# Reshaping an antibody interface against an HTH domain

The starting design is an antibody Fv that sits across the helices of an HTH domain-containing protein and reaches onto its neighbouring strands.

Target sequence: MAPSPRSRSAERLVDIIIALHRNGSVNRRDLMQKFGITERTVYRDLQALSPIIEHDGKGRYQLLPAYQTCRCVHCPEANDETPQR

Starting design: VH: QVQLQQSGPRLVRPSQTLSLTCAISGDSISKPDVSWSWIRQSPSRGLEWLGRTDDSSSWNNDYAVSVKSRITVNPDTSRNQFTLQLNSVTPEDTALYYCARIEWILLKGEIEEYDYWGQGTLVTVSS VL: QSALTQPASVSGSPGQSITISCTGTSSDVEDNDIDNWYQQHPDKAPKVLLYESSKRASGVSSRFSGSKSGNTASLTISGLQAEDQADYHCSSDLTNGETVFGGGTKLTVL

The predicted pose of the binder on its target:
């Protein structure tokens, strides 16, 4: 079976967010192949996610530090220096 | 200012390999979020995208199905250029060949998309 | 064959508005998502006019506008001027990573 049938936009954005949490980053080609979508659709998705992701400067996109999973039991508010953008 | 300067022979015999070079100035071939493409134009087929190379975590290529068995696009980071090789040419490959930089995405701010194209090279395939 | 179908030619008089259509004919609807419009004057390389169907590239007059409905994109040029006489091409990115262009439309300003 080819990668799943073309996902609806909302479902696809959720899957991208899950991939970002699990794998740390995504790139354009992986998203095209996974969802059977065009390069332009990937651009639209990444733009929709732009408030919570950043480009790593080498062709991959990753969550802004503020949205990465915190593993400590107590994440002090005073140590949250990650910008909210 | 980005400039793309094309070079290569203008006459190629049938069954030989067409080779063109696109030299880049004002930009780096390794720039993320852009692609380096070859496009040709003829009166009978109009504009025809042939293929591209890009540096997206690693060098990747995409080729048009119509030429996929005969085409190679190679980046050369040390010379800041990329090449087209089209094998086994026929007179149907006669066309005006362009190289182009096509910007894909900018995630920050409002930025308008820009394409940069080479000057064009008319290649005739004839015996 | 993800052909993008454009009329071969259109014409208009100075001051009028004209519209150039581009229709995708692929069975995969994602392949019919027409994104870009290019303007090409004689003996020049094409240059991008619109991207993302309706956004104008830097320096492009607001007389150029774009829209999309279903598999058809439209480029509208209002207040037609002599310098608008050129060839106009649409393009779409395909799911297989290729880019395709329409056959082109020659605009004649009468």
């Amino acid at each position: 079976m080819a990668p799943s049938p073309r996902s609806r936009s909302a479902e696809r954005l959720v899957d991208i967010i899950i991939a970002l949490h699990r794998n740390g980053s995504v790139n354009r080609r992986d998203l095209m192949q996974k969802f059977g979508i065009t390069e332009r659709t990937v651009y639209r998705d990444l733009q929709a996610l732009s408030p919570i992701i950043e480009h790593d400067g080498k062709g991959r996109y990753q969550l802004l530090p503020a949205y990465q999973t915190c593993r400590c039991v107590h994440c002090p508010e005073a140590n949250d220096e990650t910008p909210q953008r | 200012q980005v400039q793309l300067q094309q070079s290569g022979p203008r006459l190629v015999r049938p069954s030989q390999t067409l080779s063109l070079t696109c030299a880049i100035s004002g930009d780096s071939i390794s720039k993320p979020d852009v692609s380096w493409s070859w496009i040709r134009q003829s009166p009978s087929r109009g504009l025809e995208w042939l293929g591209r190379t890009d540096d997206s975590s690693s060098w990747n290529n995409d080729y048009a199905v119509s030429v996929k068995s005969r085409i190679t696009v190679n980046p050369d980071t040390s010379r800041n250029q990329f090449t087209l090789q089209l094998n086994s040419v026929t007179p149907e490959d006669t066309a005006l060949y362009y190289c182009a930089r096509i910007e894909w995405i900018l995630l920050k701010g409002e930025i308008e998309e820009y394409d940069y194209w080479g000057q064009g090279t008319l290649v005739t395939v004839s015996s | 064959q993800s052909a993008l179908t454009q009329p071969a030619s259109v014409s208009g008089s100075p001051g009028q508005s004209i519209t150039i259509s581009c229709t995708g004919t692929s069975s995969d609807v994602e392949d019919n998502d027409i994104d870009n419009w290019y303007q090409q004057h004689p003996d020049k390389a094409p240059k991008v006019l619109l991207y993302e169907s309706s956004k104008r590239a830097s320096g492009v007059s607001s007389r150029f506008s774009g829209s999309k409905s279903g598999n058809t994109a439209s480029l509208t040029i209002s207040g037609l001027q002599a310098e608008d006489q050129a060839d106009y091409h649409c393009s779409s990115d395909l799911t297989n990573g290729e880019t395709v262009f329409g056959g082109g439309t020659k605009l004649t300003v009468l």

All structures and binding changes here are computed by a model that evaluates predicted interfaces, rather than measured. Numbering is sequential along each chain. Binder residues carry HC or LC, for heavy or light chain, and unprefixed residues belong to the target.

The fit is largely electrostatic. HC Asp54 forms salt bridges with Arg28 and Arg29, and framework HC Asp62 also pairs with Arg29. Nearby, HC Glu113 and LC Asp33, LC Asp35 and LC Asp93 gather around Arg40 and Arg44. HC Trp104 rests on Glu39 and Tyr43, while HC Asp33 hydrogen-bonds to His55 and Tyr61 on the strands.

## HC N60Y/W104F

HC N60Y/W104F is predicted to boost binding and becomes the incumbent, the design on which further substitutions are made. In CDR-H3, HC Phe104 stays against Tyr43 but gives up the tryptophan's hydrogen bonds to Glu39 and Tyr43, which appear dispensable. In CDR-H2, HC Tyr60 lies against Arg29 as the asparagine did, and HC Ser56 gains a hydrogen bond to Arg28. Either substitution could account for the gain.

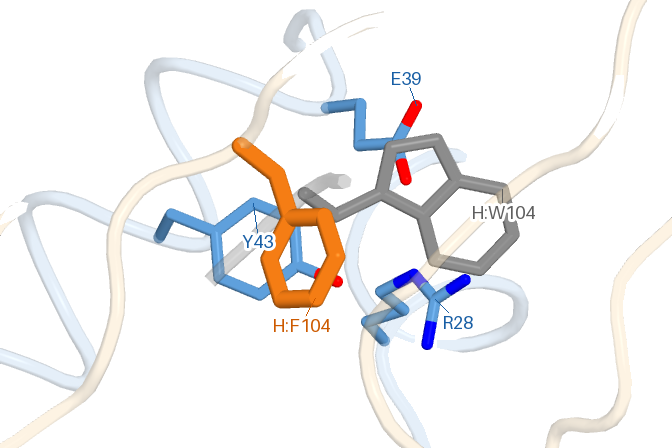
HC W104F with Arg28, Glu39 and Tyr43, showing the old side chain in gray, the new in orange and target residues in blue. Dashes in these pictures mark polar contacts in a single prediction; some don't hold up in repeat predictions, and the text doesn't count them.

## HC E103D/LC E30Y

With HC E103D/LC E30Y, predicted affinity is far lower than the incumbent's. LC Glu30 in CDR-L1 had touched Thr38 and hydrogen-bonded to Thr41, whereas HC Glu103 had no lasting target contact. The candidate cannot be placed reliably, so a poor fit for the bulky tyrosine is only a guess.

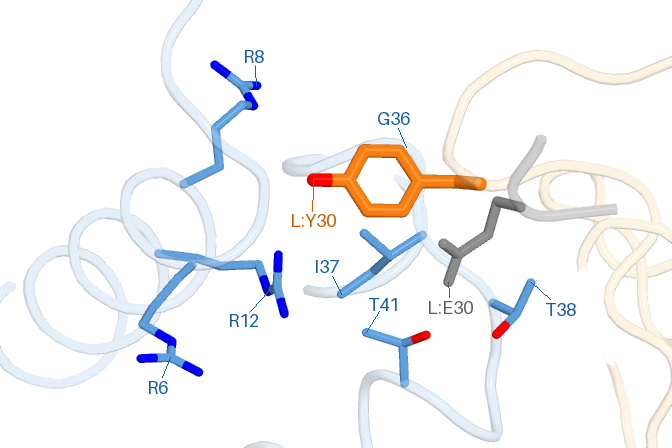
LC E30Y near target residues including Ile37, Thr38 and Thr41.

## HC K108Y

HC K108Y leaves predicted affinity essentially unchanged and is not kept. This CDR-H3 side chain grazes Ser50 as lysine and His55 as tyrosine. Some contacts appear elsewhere, but the position itself seems peripheral.

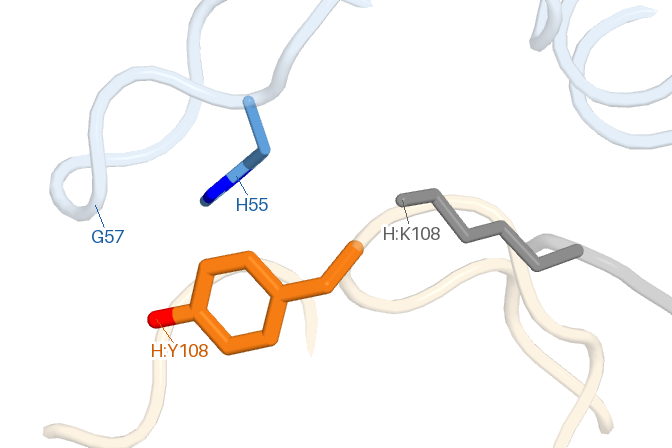
HC K108Y near His55 and Gly57, with the old binder laid onto the new pose.

## HC S56G/F104S

The predicted effect of HC S56G/F104S is strongly negative. Glycine removes the hydroxyl from a residue that bonded to Arg28, and serine removes the ring that lay on Tyr43. No trustworthy binding mode emerges. Lost aromatic packing is a plausible cause, though a looser CDR-H2 could contribute.

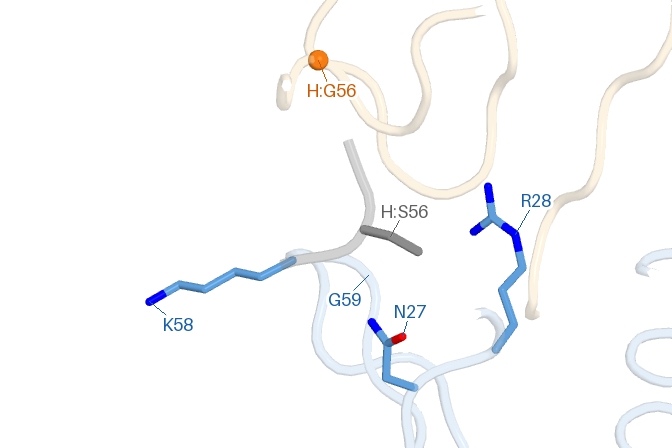
HC S56G near Asn27, Arg28, Lys58 and Gly59, with the variant laid onto the earlier pose.

## HC D33V/HC S57T/LC E30W

HC D33V/HC S57T/LC E30W is far inferior by the score. In the incumbent, HC Asp33 of CDR-H1 pairs with Arg28 and hydrogen-bonds to Tyr43 and Tyr61, which a valine side chain cannot do. Also at stake are the bonds from HC Ser57 to Asn27 and the Lys58 backbone, and from LC Glu30 to Thr41. The new complex is too uncertain to show which survive.

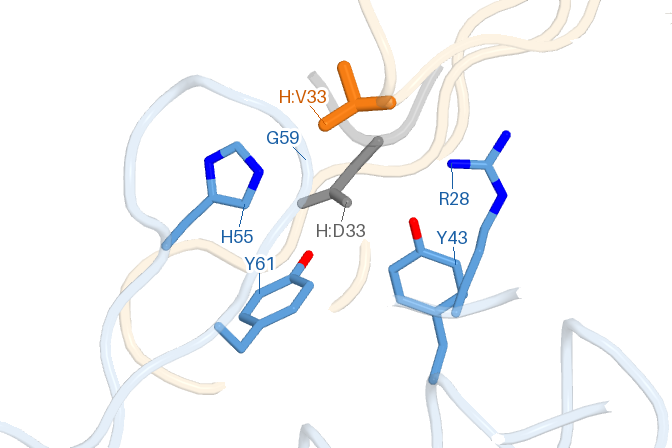
HC D33V among Arg28, Tyr43, His55 and Tyr61.

## HC D33S/S57L/Y60R

HC D33S/S57L/Y60R is expected to hurt badly, and again the model finds no convincing placement. Serine keeps HC position 33 polar but lacks the charge that paired with Arg28. Leucine takes away the hydroxyl beside Asn27, and arginine puts a positive charge where tyrosine lay against Arg29. Any of these could be costly.

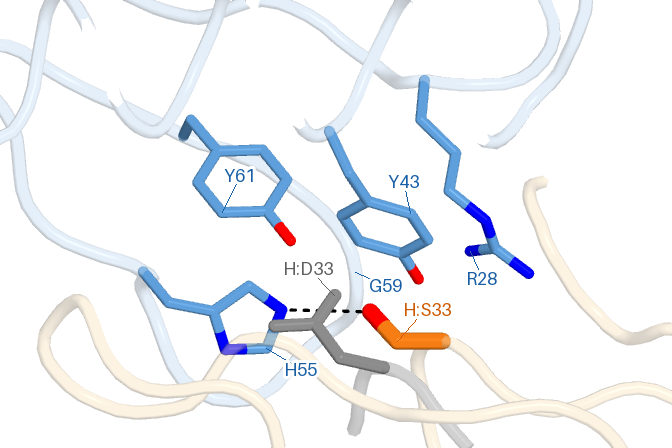
HC D33S among Arg28, Tyr43, His55 and Tyr61.

## HC D115Q

Predicted affinity is higher with HC D115Q, which joins the incumbent. Neither side chain at this CDR-H3 position makes steady contact with the target, so the effect is presumably indirect. HC Arg52 gains a salt bridge to Glu39, HC Tyr60 bonds to Arg28, and HC Ser56 switches from Arg28 to the Gly59 backbone. Meanwhile, HC Asp54 loses its bridge to Arg29 and HC Ser57 its bond to Asn27. These exchanges do not clearly explain the gain.

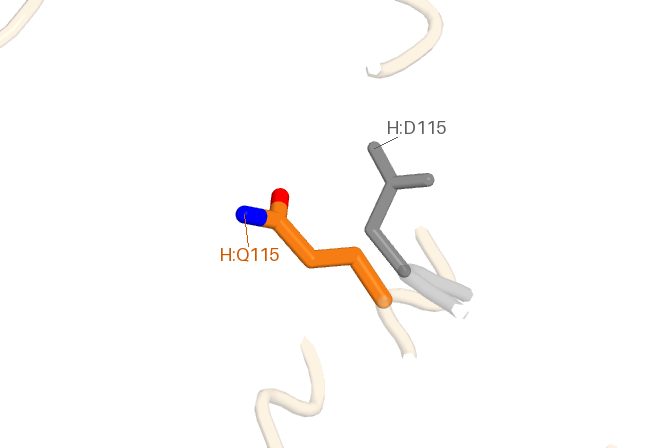
HC D115Q, with no target residue close enough to draw.

## HC P32A/S56D/L106I

HC P32A/S56D/L106I is superior by the score, and all three substitutions carry forward. HC Asp56 trades the serine's bond to Gly59 for a seat against Asn27, Arg28 and Arg29, hydrogen-bonding to the backbone of both arginines. A carboxylate suits exposed backbone amides at the start of a helix, an attractive explanation that this candidate does not isolate.

HC Ala32 keeps the proline's contact with Lys58 but leaves His55. HC Ile106 still lies on Tyr43 and Leu46, with Gln47 replacing Tyr61. Elsewhere, HC Asp33 recovers its bond to Tyr61 and HC Asp54 its bridge to Arg29.

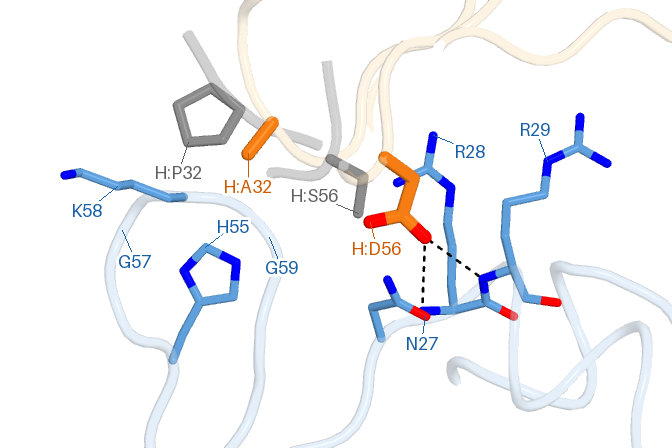
HC P32A/S56D with target residues including Asn27, Arg28, Arg29 and Lys58.

## HC V34A/S35T/D54Y

The predicted effect of HC V34A/S35T/D54Y is neutral, so the incumbent stays. HC Tyr54 replaces the aspartate's salt bridges with packing on Arg28 and a hydrogen bond to Arg29, possibly an even trade. The two CDR-H1 positions, previously without steady contacts, only brush the target.

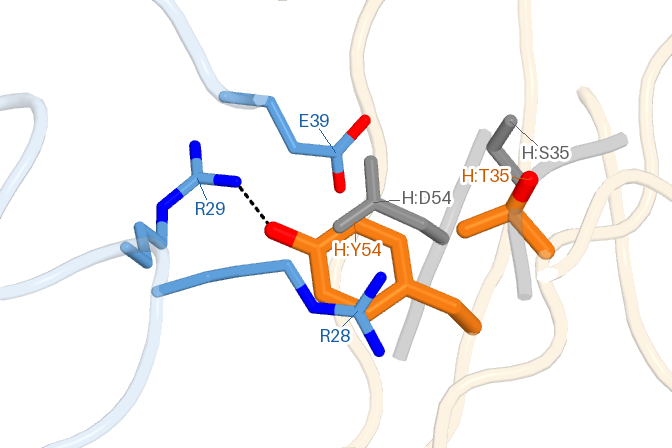
HC S35T/D54Y beside Arg28, Arg29 and Glu39.

## HC S35T/HC D54Y/LC D35T

HC S35T/HC D54Y/LC D35T is about level with the incumbent by the score and is set aside. The HC substitutions make the same contacts as before. LC Thr35 gives up salt bridges to Arg40 and Arg44 but stays against Arg40 and hydrogen-bonds to it. Neighbouring binder acids may cushion the lost charge.

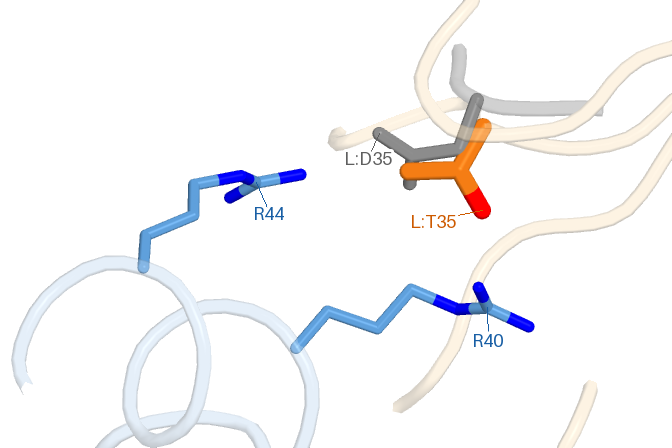
LC D35T beside Arg40 and Arg44.

## HC D54Y/I111L

HC D54Y/I111L is expected to make little difference and is not adopted. The tyrosine again meets Arg28 and Arg29. In CDR-H3, HC Leu111 covers Tyr43, Arg44 and Gln47 just as isoleucine does, suggesting that this patch accepts either branching pattern.

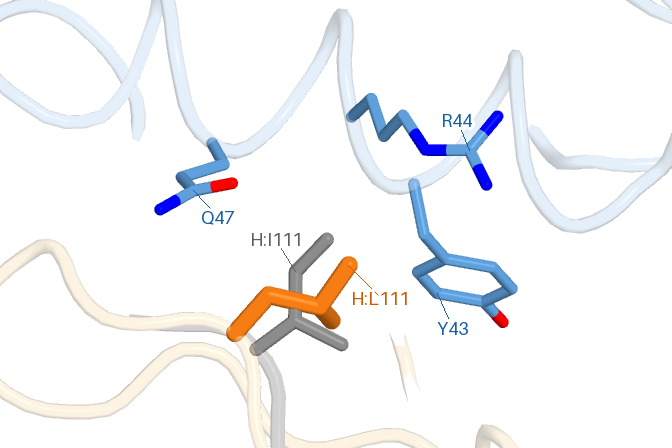
HC I111L with Tyr43, Arg44 and Gln47.

## HC A32E/LC T95F

HC A32E/LC T95F is predicted to diminish binding. HC Glu32 adds Gly59 to the alanine's contact with Lys58 but forms no salt bridge, and adjacent HC Asp33 loses its bond to Tyr61. In CDR-L3, threonine's packing against Thr38 gives way to a ring that only skims Gly36, Ile37 and Thr38. Either disturbance could be responsible.

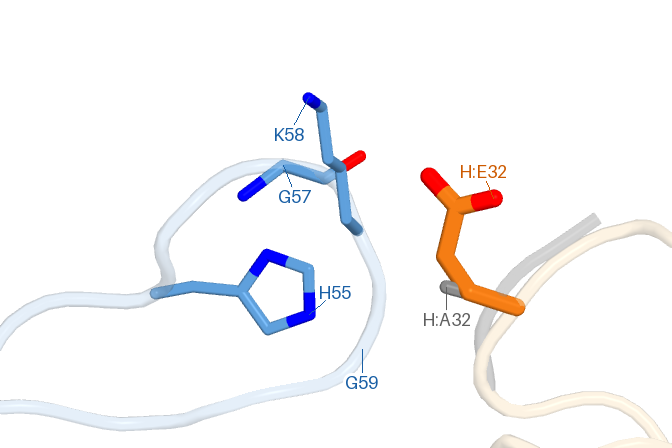
HC A32E near His55, Gly57, Lys58 and Gly59.

## HC Y60D/LC K55R

Predicted affinity is lower for HC Y60D/LC K55R. HC Asp60 stays against Arg29 and adds a salt bridge, but HC Asp56 loses its backbone bonds to Arg28 and Arg29, perhaps because the acids crowd each other. In CDR-L2, the arginine loses only the lysine's faint contact with Gln47.

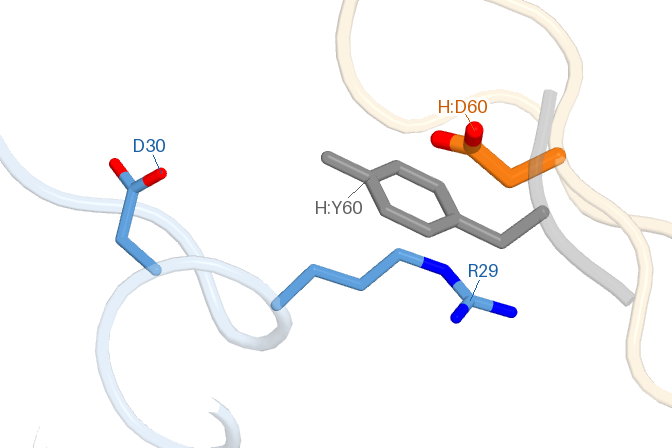
HC Y60D beside Arg29 and Asp30.

## HC S57L/Y60D

HC S57L/Y60D is predicted to diminish binding sharply. HC Asp60 again pairs with Arg29, and HC Asp56 again loses its bond to the Arg28 backbone. HC Leu57 also abandons the serine's hydrogen bonds to Asn27 and Arg60 and leans on Arg29. The steeper fall than in the previous candidate suggests that the small hydroxyl side chain matters.

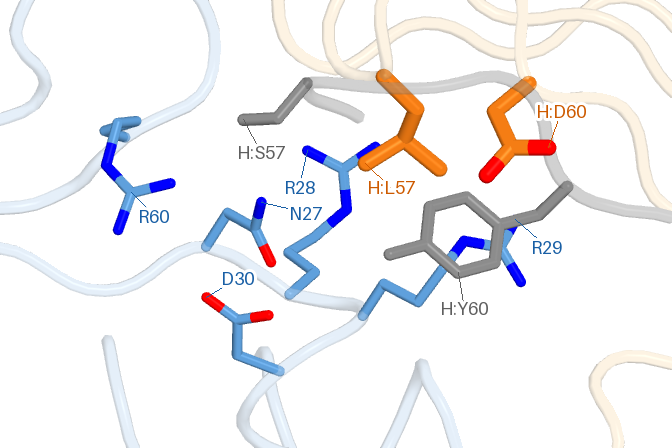
HC S57L/Y60D with Asn27, Arg28, Arg29, Asp30 and Arg60.

## LC N36Y

LC N36Y alone has a strongly negative predicted effect. The CDR-L1 asparagine hydrogen-bonds to Arg40, whereas tyrosine scarcely meets it, and HC Phe104 also loses contact with Glu39. The ring is probably too large to reproduce the compact polar arrangement around this arginine.

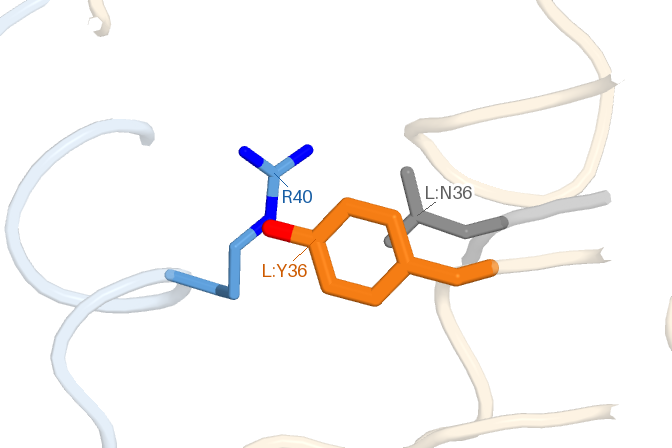
LC N36Y beside Arg40.

## HC V34A/D55Y/I102R

HC V34A/D55Y/I102R is inferior by the score. HC position 34 stays clear of the target, and HC position 55 only grazes Arg28 with either side chain. HC Arg102, replacing an isoleucine with no steady contact, brings positive charge close to Arg40, while LC Asp93 loses its packing there. Repulsion is the likeliest reading.

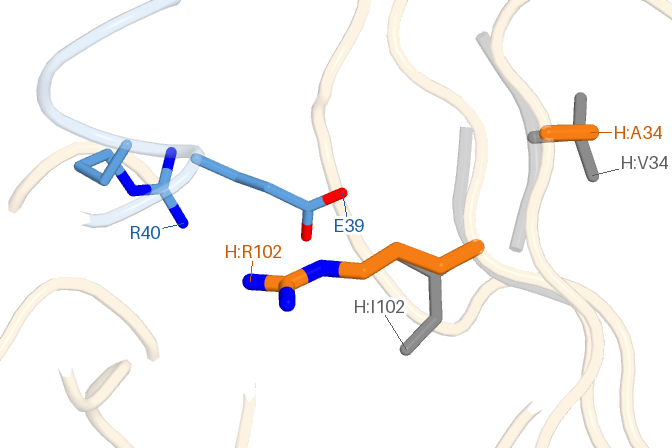
HC V34A/I102R with Glu39 and Arg40.

## HC D54W/HC I111S/LC N32Y

Predicted affinity is much lower with HC D54W/HC I111S/LC N32Y, and the Fv shifts on the target. HC Trp54 exchanges salt bridges for packing on Arg28 and Met32, and HC Asp56 loses its backbone bonds. HC Ser111 retains Gln47 but no longer covers Tyr43 or Arg44. LC position 32 has no steady contact either way, so the added bulk in CDR-H2 and lost bulk in CDR-H3 are the main suspects.

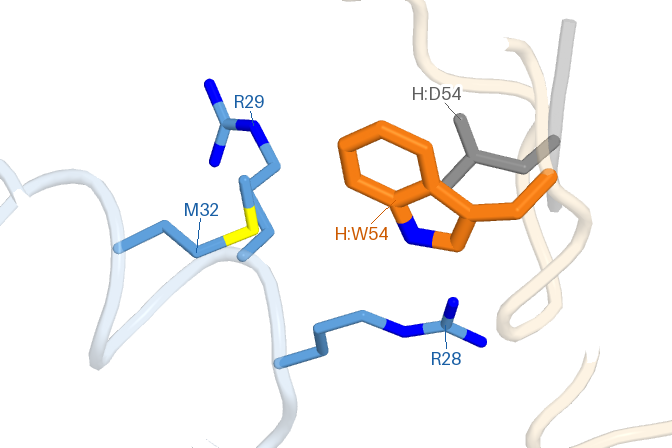
HC D54W with Arg28, Arg29 and Met32.

## HC D33A/F104D/G109Q

HC D33A/F104D/G109Q is expected to hurt severely. Alanine cannot keep the aspartate's hydrogen bonds to Tyr43, His55 and Tyr61. An acid replaces the ring lying on Glu39, Arg40 and Tyr43, and glutamine replaces a glycine whose backbone bonds to Gln47. With no dependable structure for this candidate, the cause remains an inference from those old contacts.

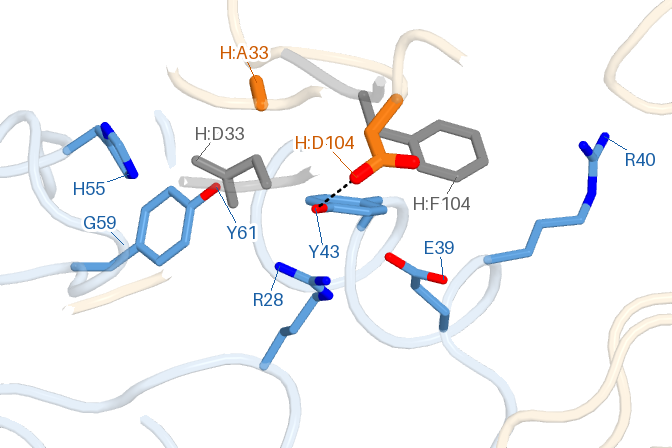
HC D33A/F104D with target residues including Glu39, Arg40, Tyr43, His55 and Tyr61.

## HC P32A/S56D/N60Y/W104F/L106I/D115Q

The best design overall carries these six HC substitutions and the original LC. It is far superior to the start by the score, and its interface is predicted with confidence.

Final design: VH: QVQLQQSGPRLVRPSQTLSLTCAISGDSISKADVSWSWIRQSPSRGLEWLGRTDDDSSWYNDYAVSVKSRITVNPDTSRNQFTLQLNSVTPEDTALYYCARIEFIILKGEIEEYQYWGQGTLVTVSS VL: QSALTQPASVSGSPGQSITISCTGTSSDVEDNDIDNWYQQHPDKAPKVLLYESSKRASGVSSRFSGSKSGNTASLTISGLQAEDQADYHCSSDLTNGETVFGGGTKLTVL

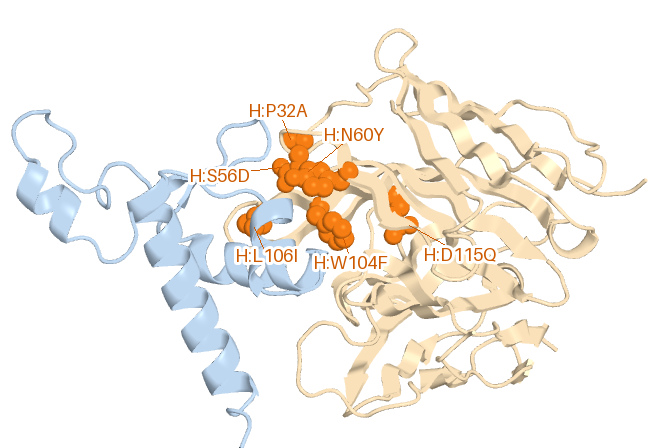
The whole final complex, with the target pale blue, the binder pale orange and side chains that differ from the start as orange spheres.

## What this target wants from a binder

The predictions favor a hydrophobic centre flanked by acidic and small polar groups. At the centre, an aromatic HC Phe104 and aliphatic HC Ile106 and HC Ile111 cover the helix around Tyr43, with leucine apparently acceptable at HC position 111. HC Asp33 links Tyr43 to His55 and Tyr61. Every candidate replacing it fares much worse, though each carries other substitutions.

Around Arg28 and Arg29, the favored arrangement has HC Asp56 on the target backbone, a small hydroxyl at HC Ser57 and a ring at HC Tyr60. HC position 54 appears to accept aspartate or tyrosine. Around Arg40 and Arg44, it has the compact amide of LC Asn36 among the acids HC Glu113, LC Asp35, LC Glu52 and LC Asp93, although threonine seems tolerable at LC position 35. Glutamine is preferred to aspartate at HC position 115, despite making no steady contact.

The clearest thing to avoid is tyrosine at LC position 36. Combined substitutions also argue against new positive charge beside the target's arginines, small polar residues in the hydrophobic centre, and an extra salt bridge gained at the expense of backbone hydrogen bonds.